# Tuning a minibinder against the copper chaperone PCu(A)C

The target was PCu(A)C, a copper chaperone from Streptomyces, and the sequence used may represent one domain of the protein. Its binding site combined methionine-rich strands with loops bearing both nonpolar and polar groups.

Target sequence: MNRHTTLAVALTLTAGLTLAGCGGDSVPRIEVADPYMPQPVTQQMAGAYLTVKNNGDTAEKLTEVTSNLAKTITIHKTVGNKMEQVESLPVPANGTLRLSHGGNHLMFMGLKSKPAKGDVFTVTLHFAAADPVRVQIPVKAADYQPKH

Starting binder, 72 residues: QNPPTPSSDDPEKRLKFYDLMLEEARKDAPPDSKDADKLVKDTAKKLKENKDNSAKTFEEFEKFKIKLLKLQ

Co-folded model of the target and the binder:
Amino acid sequence: MNRHTTLAVALTLTAGLTLAGCGGDSVPRIEVADPYMPQPVTQQMAGAYLTVKNNGDTAEKLTEVTSNLAKTITIHKTVGNKMEQVESLPVPANGTLRLSHGGNHLMFMGLKSKPAKGDVFTVTLHFAAADPVRVQIPVKAADYQPKH
Amino acid sequence: QNPPTPSSDDPEKRLKFYDLMLEEARKDAPPDSKDADKLVKDTAKKLKENKDNSAKTFEEFEKFKIKLLKLQ
């Protein structure tokens, strides 16, 4: 009977019940990483990119992006040869929504001034259920490529 | 009467949008730059050749942006 001593170790592992209160309550439901805007050549249009992390157990949607610095900000999906404006993008439960160059992205239309490298734009991300999140988006060089 | 956008379903509206953006961007380059004039013409040709591919046209305009800013 080589396994009788393992029962005592199993009982000590039940101390994990003391960790039940430390879950998602101590981590924001929505986190945003790696925001940037490549320097545009006009103030009429600029693209922007970021990653949205959903720490919750329920799926979310990014439904709107607003800023005092642009007339409109639209959400775009790219699939194969087609880029289209969409009303929302899903953020999977315990997952991410990645907005990246050549993929899904934000489009700023009608900026109040032409962004220059080193400028920072503040936007608000709105979700279907989660509280809005304020994000500062730095303007980078036009050929900036994010690191892995 | 919707204004042209880079993601319109109509390729001719997308081309019109990019033509306006090329014209606007050219104004910020030196007015006598032959290299900027050629870049605008070459880009407009690539956009027209790819008019049915809205992802490609966006990508070609992004390449134009990088090249134009390097001329300045």

The binder's helix 3 ran across the site, from the target's Asn81 past Met45 and Met107 to Val41 and Ala142. Helix 1 and an N-terminal loop added further contacts. All structures and binding effects described here were computed, and experiments would be needed to confirm them. Each mutant was built from the running best, initially the starting design, and compared with it.

## 1. Lys65 to Tyr, Ile66 to Leu, Lys70 to Asn

Three substitutions changed helix 3. Lys65 had rested against the target's Pro40, Val41 and Ala142, and Ile66 against its Ala142 and Asp143, while Lys70 had only grazed Asp143. What followed was a large impairment of predicted binding. The mutant could not be placed reliably on the target, so no contact or single substitution could be blamed.

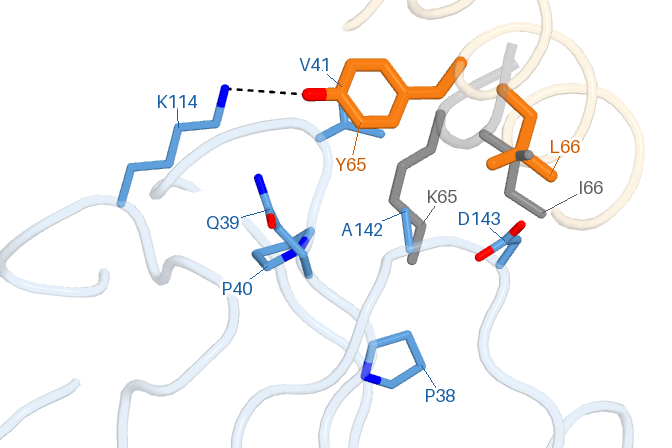
Lys65 to Tyr and Ile66 to Leu, with old side chains in gray, new ones in orange and target residues, including Val41 and Ala142, in blue. Throughout, dashed lines are the polar contacts of just the one model drawn; a bond that most other predictions lack is treated as absent in the text.

## 2. Lys65 to Trp

Lys65 alone was replaced, beside the target's Pro40, Val41 and Ala142. The mutant behaved in the model as a severely compromised binder. Tryptophan kept only the Val41 contact, although the binder's Glu62 gained hydrogen bonds to the target's Tyr49 and His101. A rigid indole probably fitted these loops less well than a flexible chain.

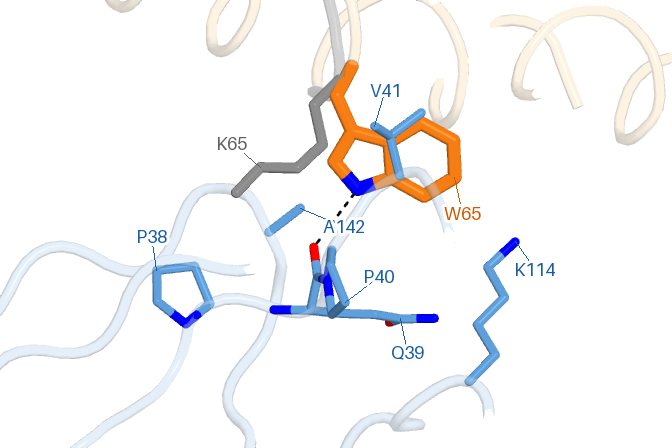
Lys65 to Trp beside the target's Pro40, Val41 and Ala142.

## 3. Phe64 to Tyr

Phe64 in helix 3 had just brushed the target's Val41. Adding a hydroxyl to its ring weakened predicted affinity. Tyrosine made no lasting contact with the target, and so small a change in contacts did little to explain the loss.

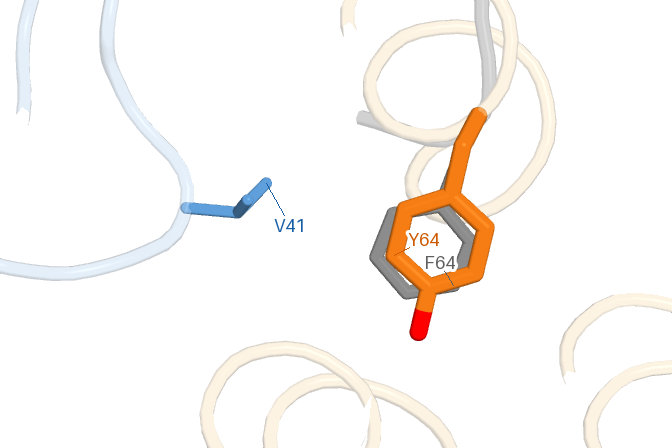
Phe64 to Tyr near the target's Val41.

## 4. Ser54 to Val

Ser54, at the start of helix 3, had formed a backbone-to-backbone hydrogen bond with the target's Asn81 and another bond to the backbone of its Met83. Valine brought a large impairment of computed binding. It packed against Met83, but both hydrogen bonds disappeared, and the binder's Asn53 lost touch with Asn81. Serine's small size and hydroxyl probably anchored this end of the helix in a way that a branched hydrocarbon could not.

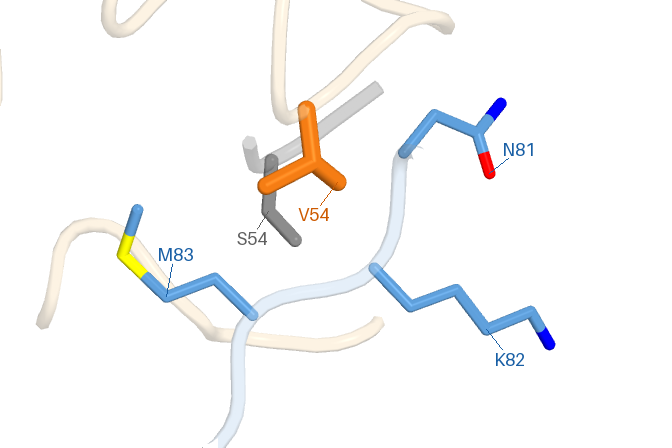
Ser54 to Val beside the target's Asn81, Lys82 and Met83.

## 5. Phe17 to Tyr

Phe17 in helix 1 had lain against the target's Met45 and Met109. The tyrosine mutant was predicted to be a compromised binder. Its ring kept Met45 and it formed a hydrogen bond to the backbone of the target's Gln44, but the Met109 contact was gone. A hydroxyl must shed water to enter an interface, and the new bond may not have repaid that cost and the lost packing.

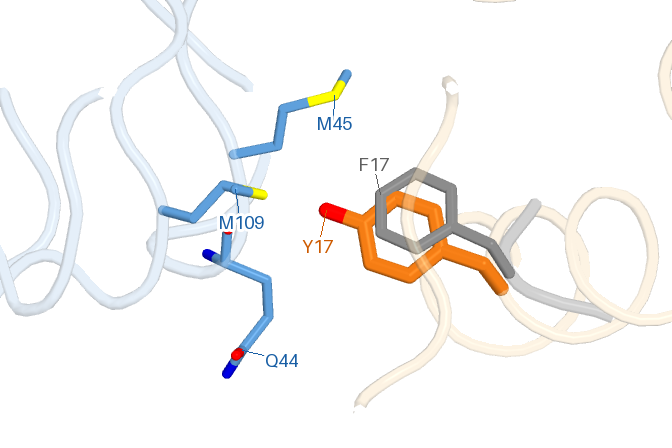
Phe17 to Tyr among the target's Gln44, Met45 and Met109.

## 6. Lys65 to Gln

A neutral amide replaced the charged Lys65, which had contacted the target's Pro40, Val41 and Ala142. This substitution improved predicted affinity, and the mutant became the running best. Glutamine packed against Val41 and hydrogen-bonded to its backbone, while the binder's Phe61 lost contact with that valine. The binder's Glu62 gained bonds to the target's Tyr49 and His101, but it had also done so with Trp65, so those bonds alone could not explain the gain. A slender, uncharged polar side chain seemed to suit this loop.

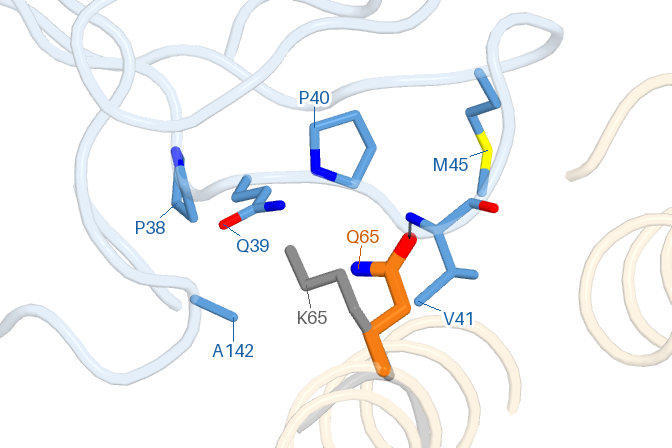
Lys65 to Gln beside the target's Pro40, Val41 and Ala142.

## 7. Ser7 to Leu, Ala55 to Leu, Gln65 to Trp

Three side chains were enlarged. Ser7, in the N-terminal loop, had touched the target's Met83 and Glu84. In helix 3, Ala55 and Gln65 had bonded to the target's backbone at Asn81 and Val41, respectively. Predicted binding was greatly impaired, and no dependable bound arrangement emerged. Trp65 was a suspect, given mutant 2, but either leucine could have contributed.

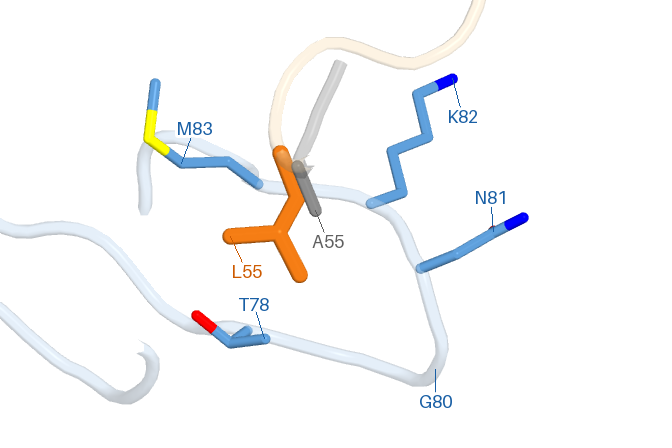
Ala55 to Leu near the target's Thr78, Asn81 and Met83.

## 8. Glu24 to Lys, Ala25 to Lys, Ala55 to Gly

In helix 1, Glu24 had contacted the target's Thr42 and hydrogen-bonded to its Gln44, while Ala25 had touched its Val41. Ala55 had sat against the target's Asn81. The mutant was modelled as a much poorer binder, and its position on the target was uncertain. Lysine may have crowded Val41, and glycine may have loosened helix 3, but these effects were not separated.

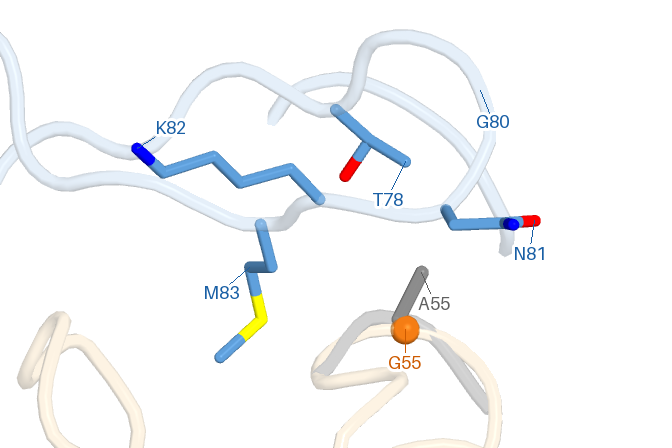
Ala55 to Gly near the target's Asn81, with the mutant laid onto the earlier design's pose.

## 9. Ala55 to Phe

An aromatic ring was added to Ala55, which had packed against the target's Asn81 and bonded to its backbone. This sharply weakened predicted affinity. Phenylalanine kept both interactions and also reached the target's Thr78 and Gly102, but the binder's Phe58 lost contact with the target's Met45. The ring may have nudged helix 3, gaining contacts at the edge at the expense of central packing.

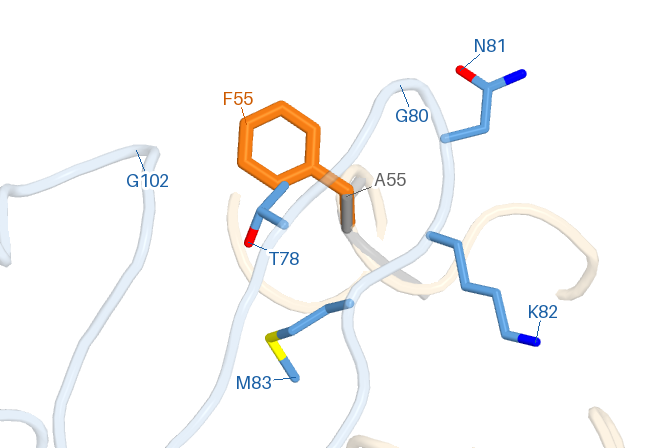
Ala55 to Phe among the target's Thr78, Asn81 and Gly102.

## 10. Ala25 to Gln, Gln65 to Met, Ile66 to Asp

Ala25 and Gln65 had both met the target's Val41, and Ile66 had covered its Ala142 and Asp143. Replacing all three caused a large impairment of computed binding, with no trustworthy model of the complex. Asp66 could have repelled the target's Asp143, and methionine lacked glutamine's hydrogen-bonding amide, though neither idea was tested alone.

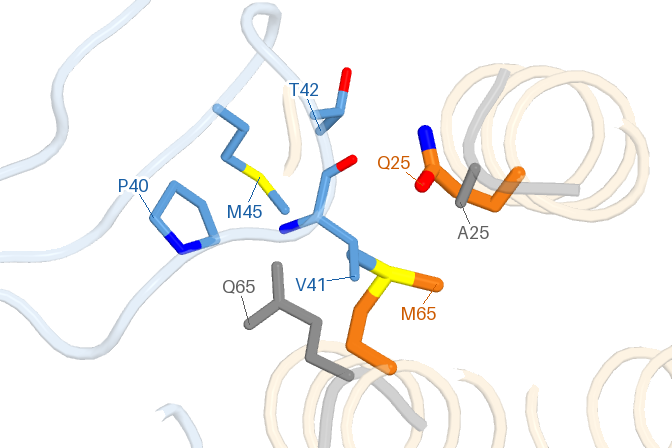
Gln65 to Met and Ala25 to Gln around the target's Pro40, Val41 and Thr42.

## 11. Ile66 to Val

Ile66, lying against the target's Ala142 and Asp143, was shortened by one carbon. The mutant was predicted to bind about as well as the running best, and it was not carried forward. Valine retained both contacts, suggesting that the extra carbon contributed little.

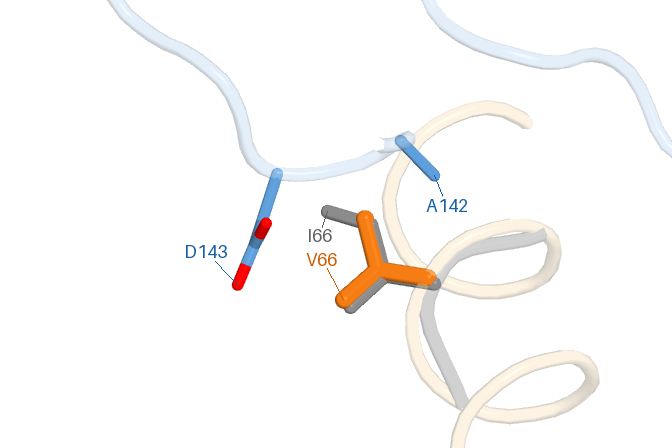
Ile66 to Val beside the target's Ala142 and Asp143.

## 12. Glu62 to Asp, Gln65 to Tyr, Leu69 to Thr

Along helix 3, Glu62 had bonded to the target's Tyr49 and His101, Gln65 had bonded to its Val41 backbone, and Leu69 had leaned on its Gln39 and Val41. Together the substitutions greatly weakened predicted affinity. Asp62 held His101 but lost Tyr49, Tyr65 bonded to the backbone of the target's Pro40, and Thr69 found no stable partner. Shorter side chains at 62 and 69 probably lacked reach, although the ring at 65 might also have hurt.

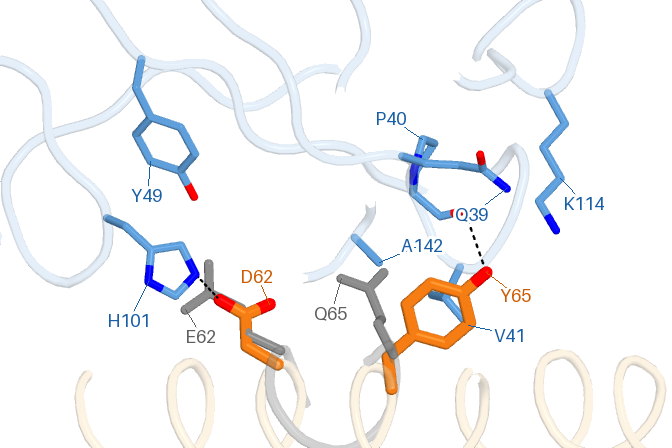
Gln65 to Tyr and Glu62 to Asp with the target's Pro40, Val41, Tyr49 and His101.

## 13. Phe61 to Tyr

A hydroxyl was added to Phe61, which had pressed against the target's Met45 from helix 3. There was essentially no net effect on predicted binding, and the running best stayed. Tyrosine preserved the Met45 contact, so this position apparently accommodated a hydroxyl more readily than binder positions 17 and 64.

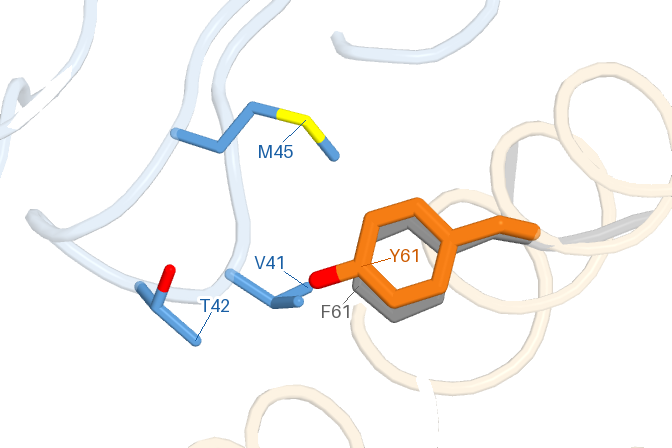
Phe61 to Tyr near the target's Val41, Thr42 and Met45.

## 14. Pro4 to Leu, Ser7 to Val, Asp9 to Lys

In the N-terminal loop, Pro4 had lacked a steady partner, Ser7 had touched the target's Met83 and Glu84, and Asp9 had skimmed its Lys82. The mutant behaved in the model as an improved binder and became the running best. Val7 kept serine's contacts and added the target's His76, whereas Leu4 and Lys9 made no persistent contact. Elsewhere, the binder's Phe61 returned to the target's Val41, and Gln65 lost its hydrogen bond there. Extra packing by Val7 was a plausible cause, but loop shape or charge could also have mattered.

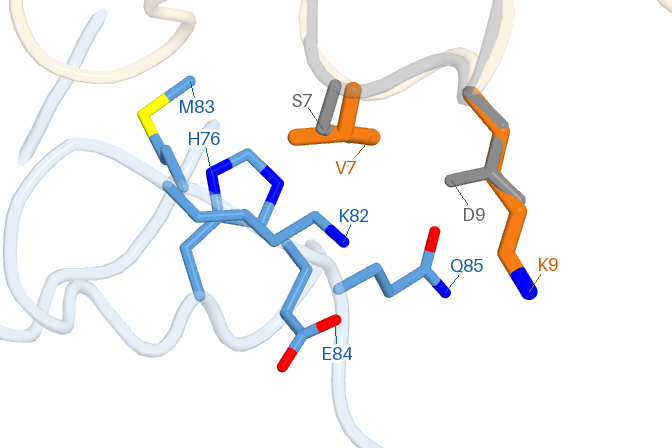
Ser7 to Val and Asp9 to Lys near the target's His76, Lys82, Met83 and Glu84.

## 15. Asp28 to Ser, Glu62 to Gly, Ile66 to Leu

Asp28 in helix 1 had formed a salt bridge with the target's Lys114. Glu62 had bonded to the target's Tyr49 and His101, and Ile66 had touched its Ala142 and Asp143. The substitutions weakened predicted affinity by a wide margin. Leu66 kept its neighbours, but the salt bridge and both Glu62 bonds vanished. These polar losses were the likeliest cause, perhaps compounded by glycine destabilizing the helix.

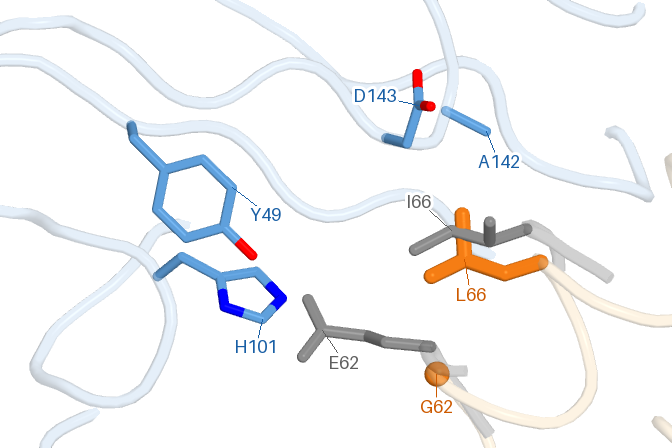
Ile66 to Leu and Glu62 to Gly with the target's Tyr49, His101, Ala142 and Asp143.

## 16. Glu12 to Asp, Ile66 to Val, Leu68 to Phe

Glu12 in helix 1 had made no regular contact with the target. In helix 3, Ile66 had met the target's Ala142 and Asp143, and Leu68 its Val41. Computed binding showed little net change, so the mutant was set aside. Each new residue kept its predecessor's role, and the binder's Gln65 regained its bond to the Val41 backbone without evident benefit.

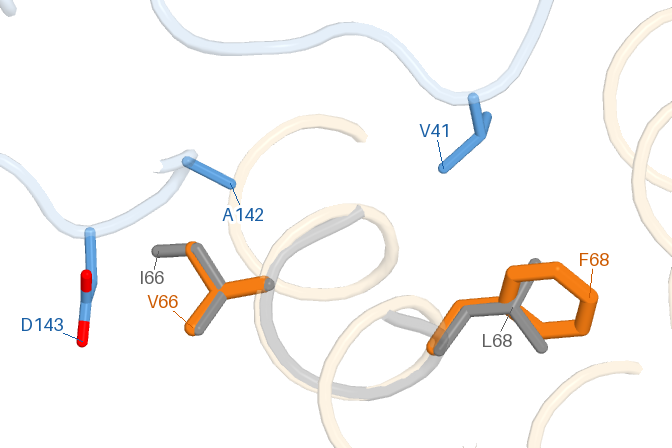
Ile66 to Val and Leu68 to Phe beside the target's Val41, Ala142 and Asp143.

## 17. Phe61 to Tyr, Ile66 to Val, Leu68 to Phe

Phe61 had spanned the target's Val41 and Met45, Ile66 had touched its Ala142 and Asp143, and Leu68 had flanked its Val41. The mutant was predicted to be roughly equivalent to the running best, which was retained. Tyr61 kept only Met45, while Val66 and Phe68 preserved the earlier contacts. The binder's Pro6 regained the target's Met107 and Gln65 recovered its hydrogen bond, so small gains and losses may have balanced.

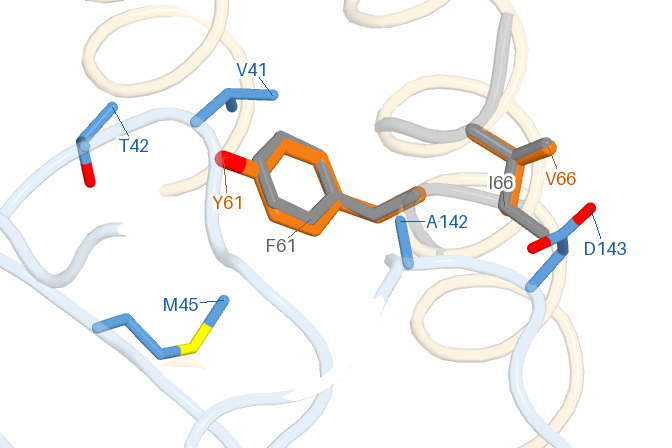
Phe61 to Tyr and Ile66 to Val with the target's Val41, Met45, Ala142 and Asp143.

## The resulting design

Mutant 14 was the overall best, carrying Pro4 to Leu, Ser7 to Val, Asp9 to Lys and Lys65 to Gln. Its predicted binding was far better than that of the starting design, and its interface was modelled with confidence.

Final sequence: QNPLTPVSKDPEKRLKFYDLMLEEARKDAPPDSKDADKLVKDTAKKLKENKDNSAKTFEEFEKFQIKLLKLQ

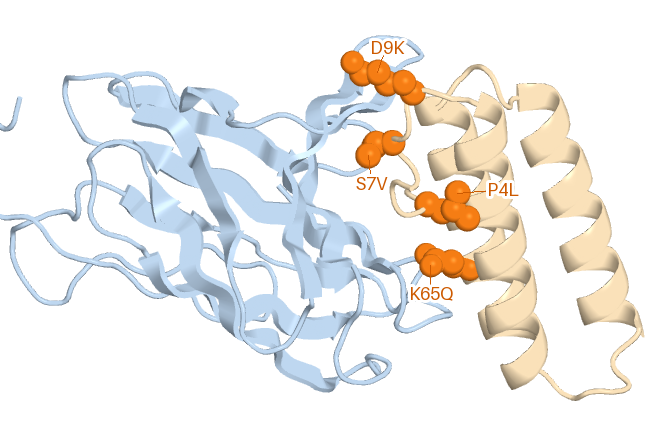
The final complex, with the target in pale blue, the binder in pale orange and side chains that differ from the start as orange spheres.

## What this target wanted from a binder

The predictions favored nonpolar cover for two target patches. The binder's Pro6, Val7, Phe17, Phe58 and Phe61 lay over the methionines, while its Ala25, Phe61, Phe64, Leu68 and Leu69 surrounded the target's Val41. At binder position 65, glutamine was preferred to lysine or tryptophan, although its hydrogen bond came and went.

Near the target's Asn81, the models favored small binder residues, Ser54 and Ala55, bonded to the target's backbone. They also appeared to favor an acidic Asp28 facing the target's Lys114 and Glu62 reaching its Tyr49 and His101, though these were changed only in combinations.

Tyr61, Val66 and Phe68 were tolerated in the binder without predicted gain. The predictions argued against valine at 54, bulky residues at 55, aromatic rings at 65 and tyrosine at 17 or 64, even when the replacement made new contacts.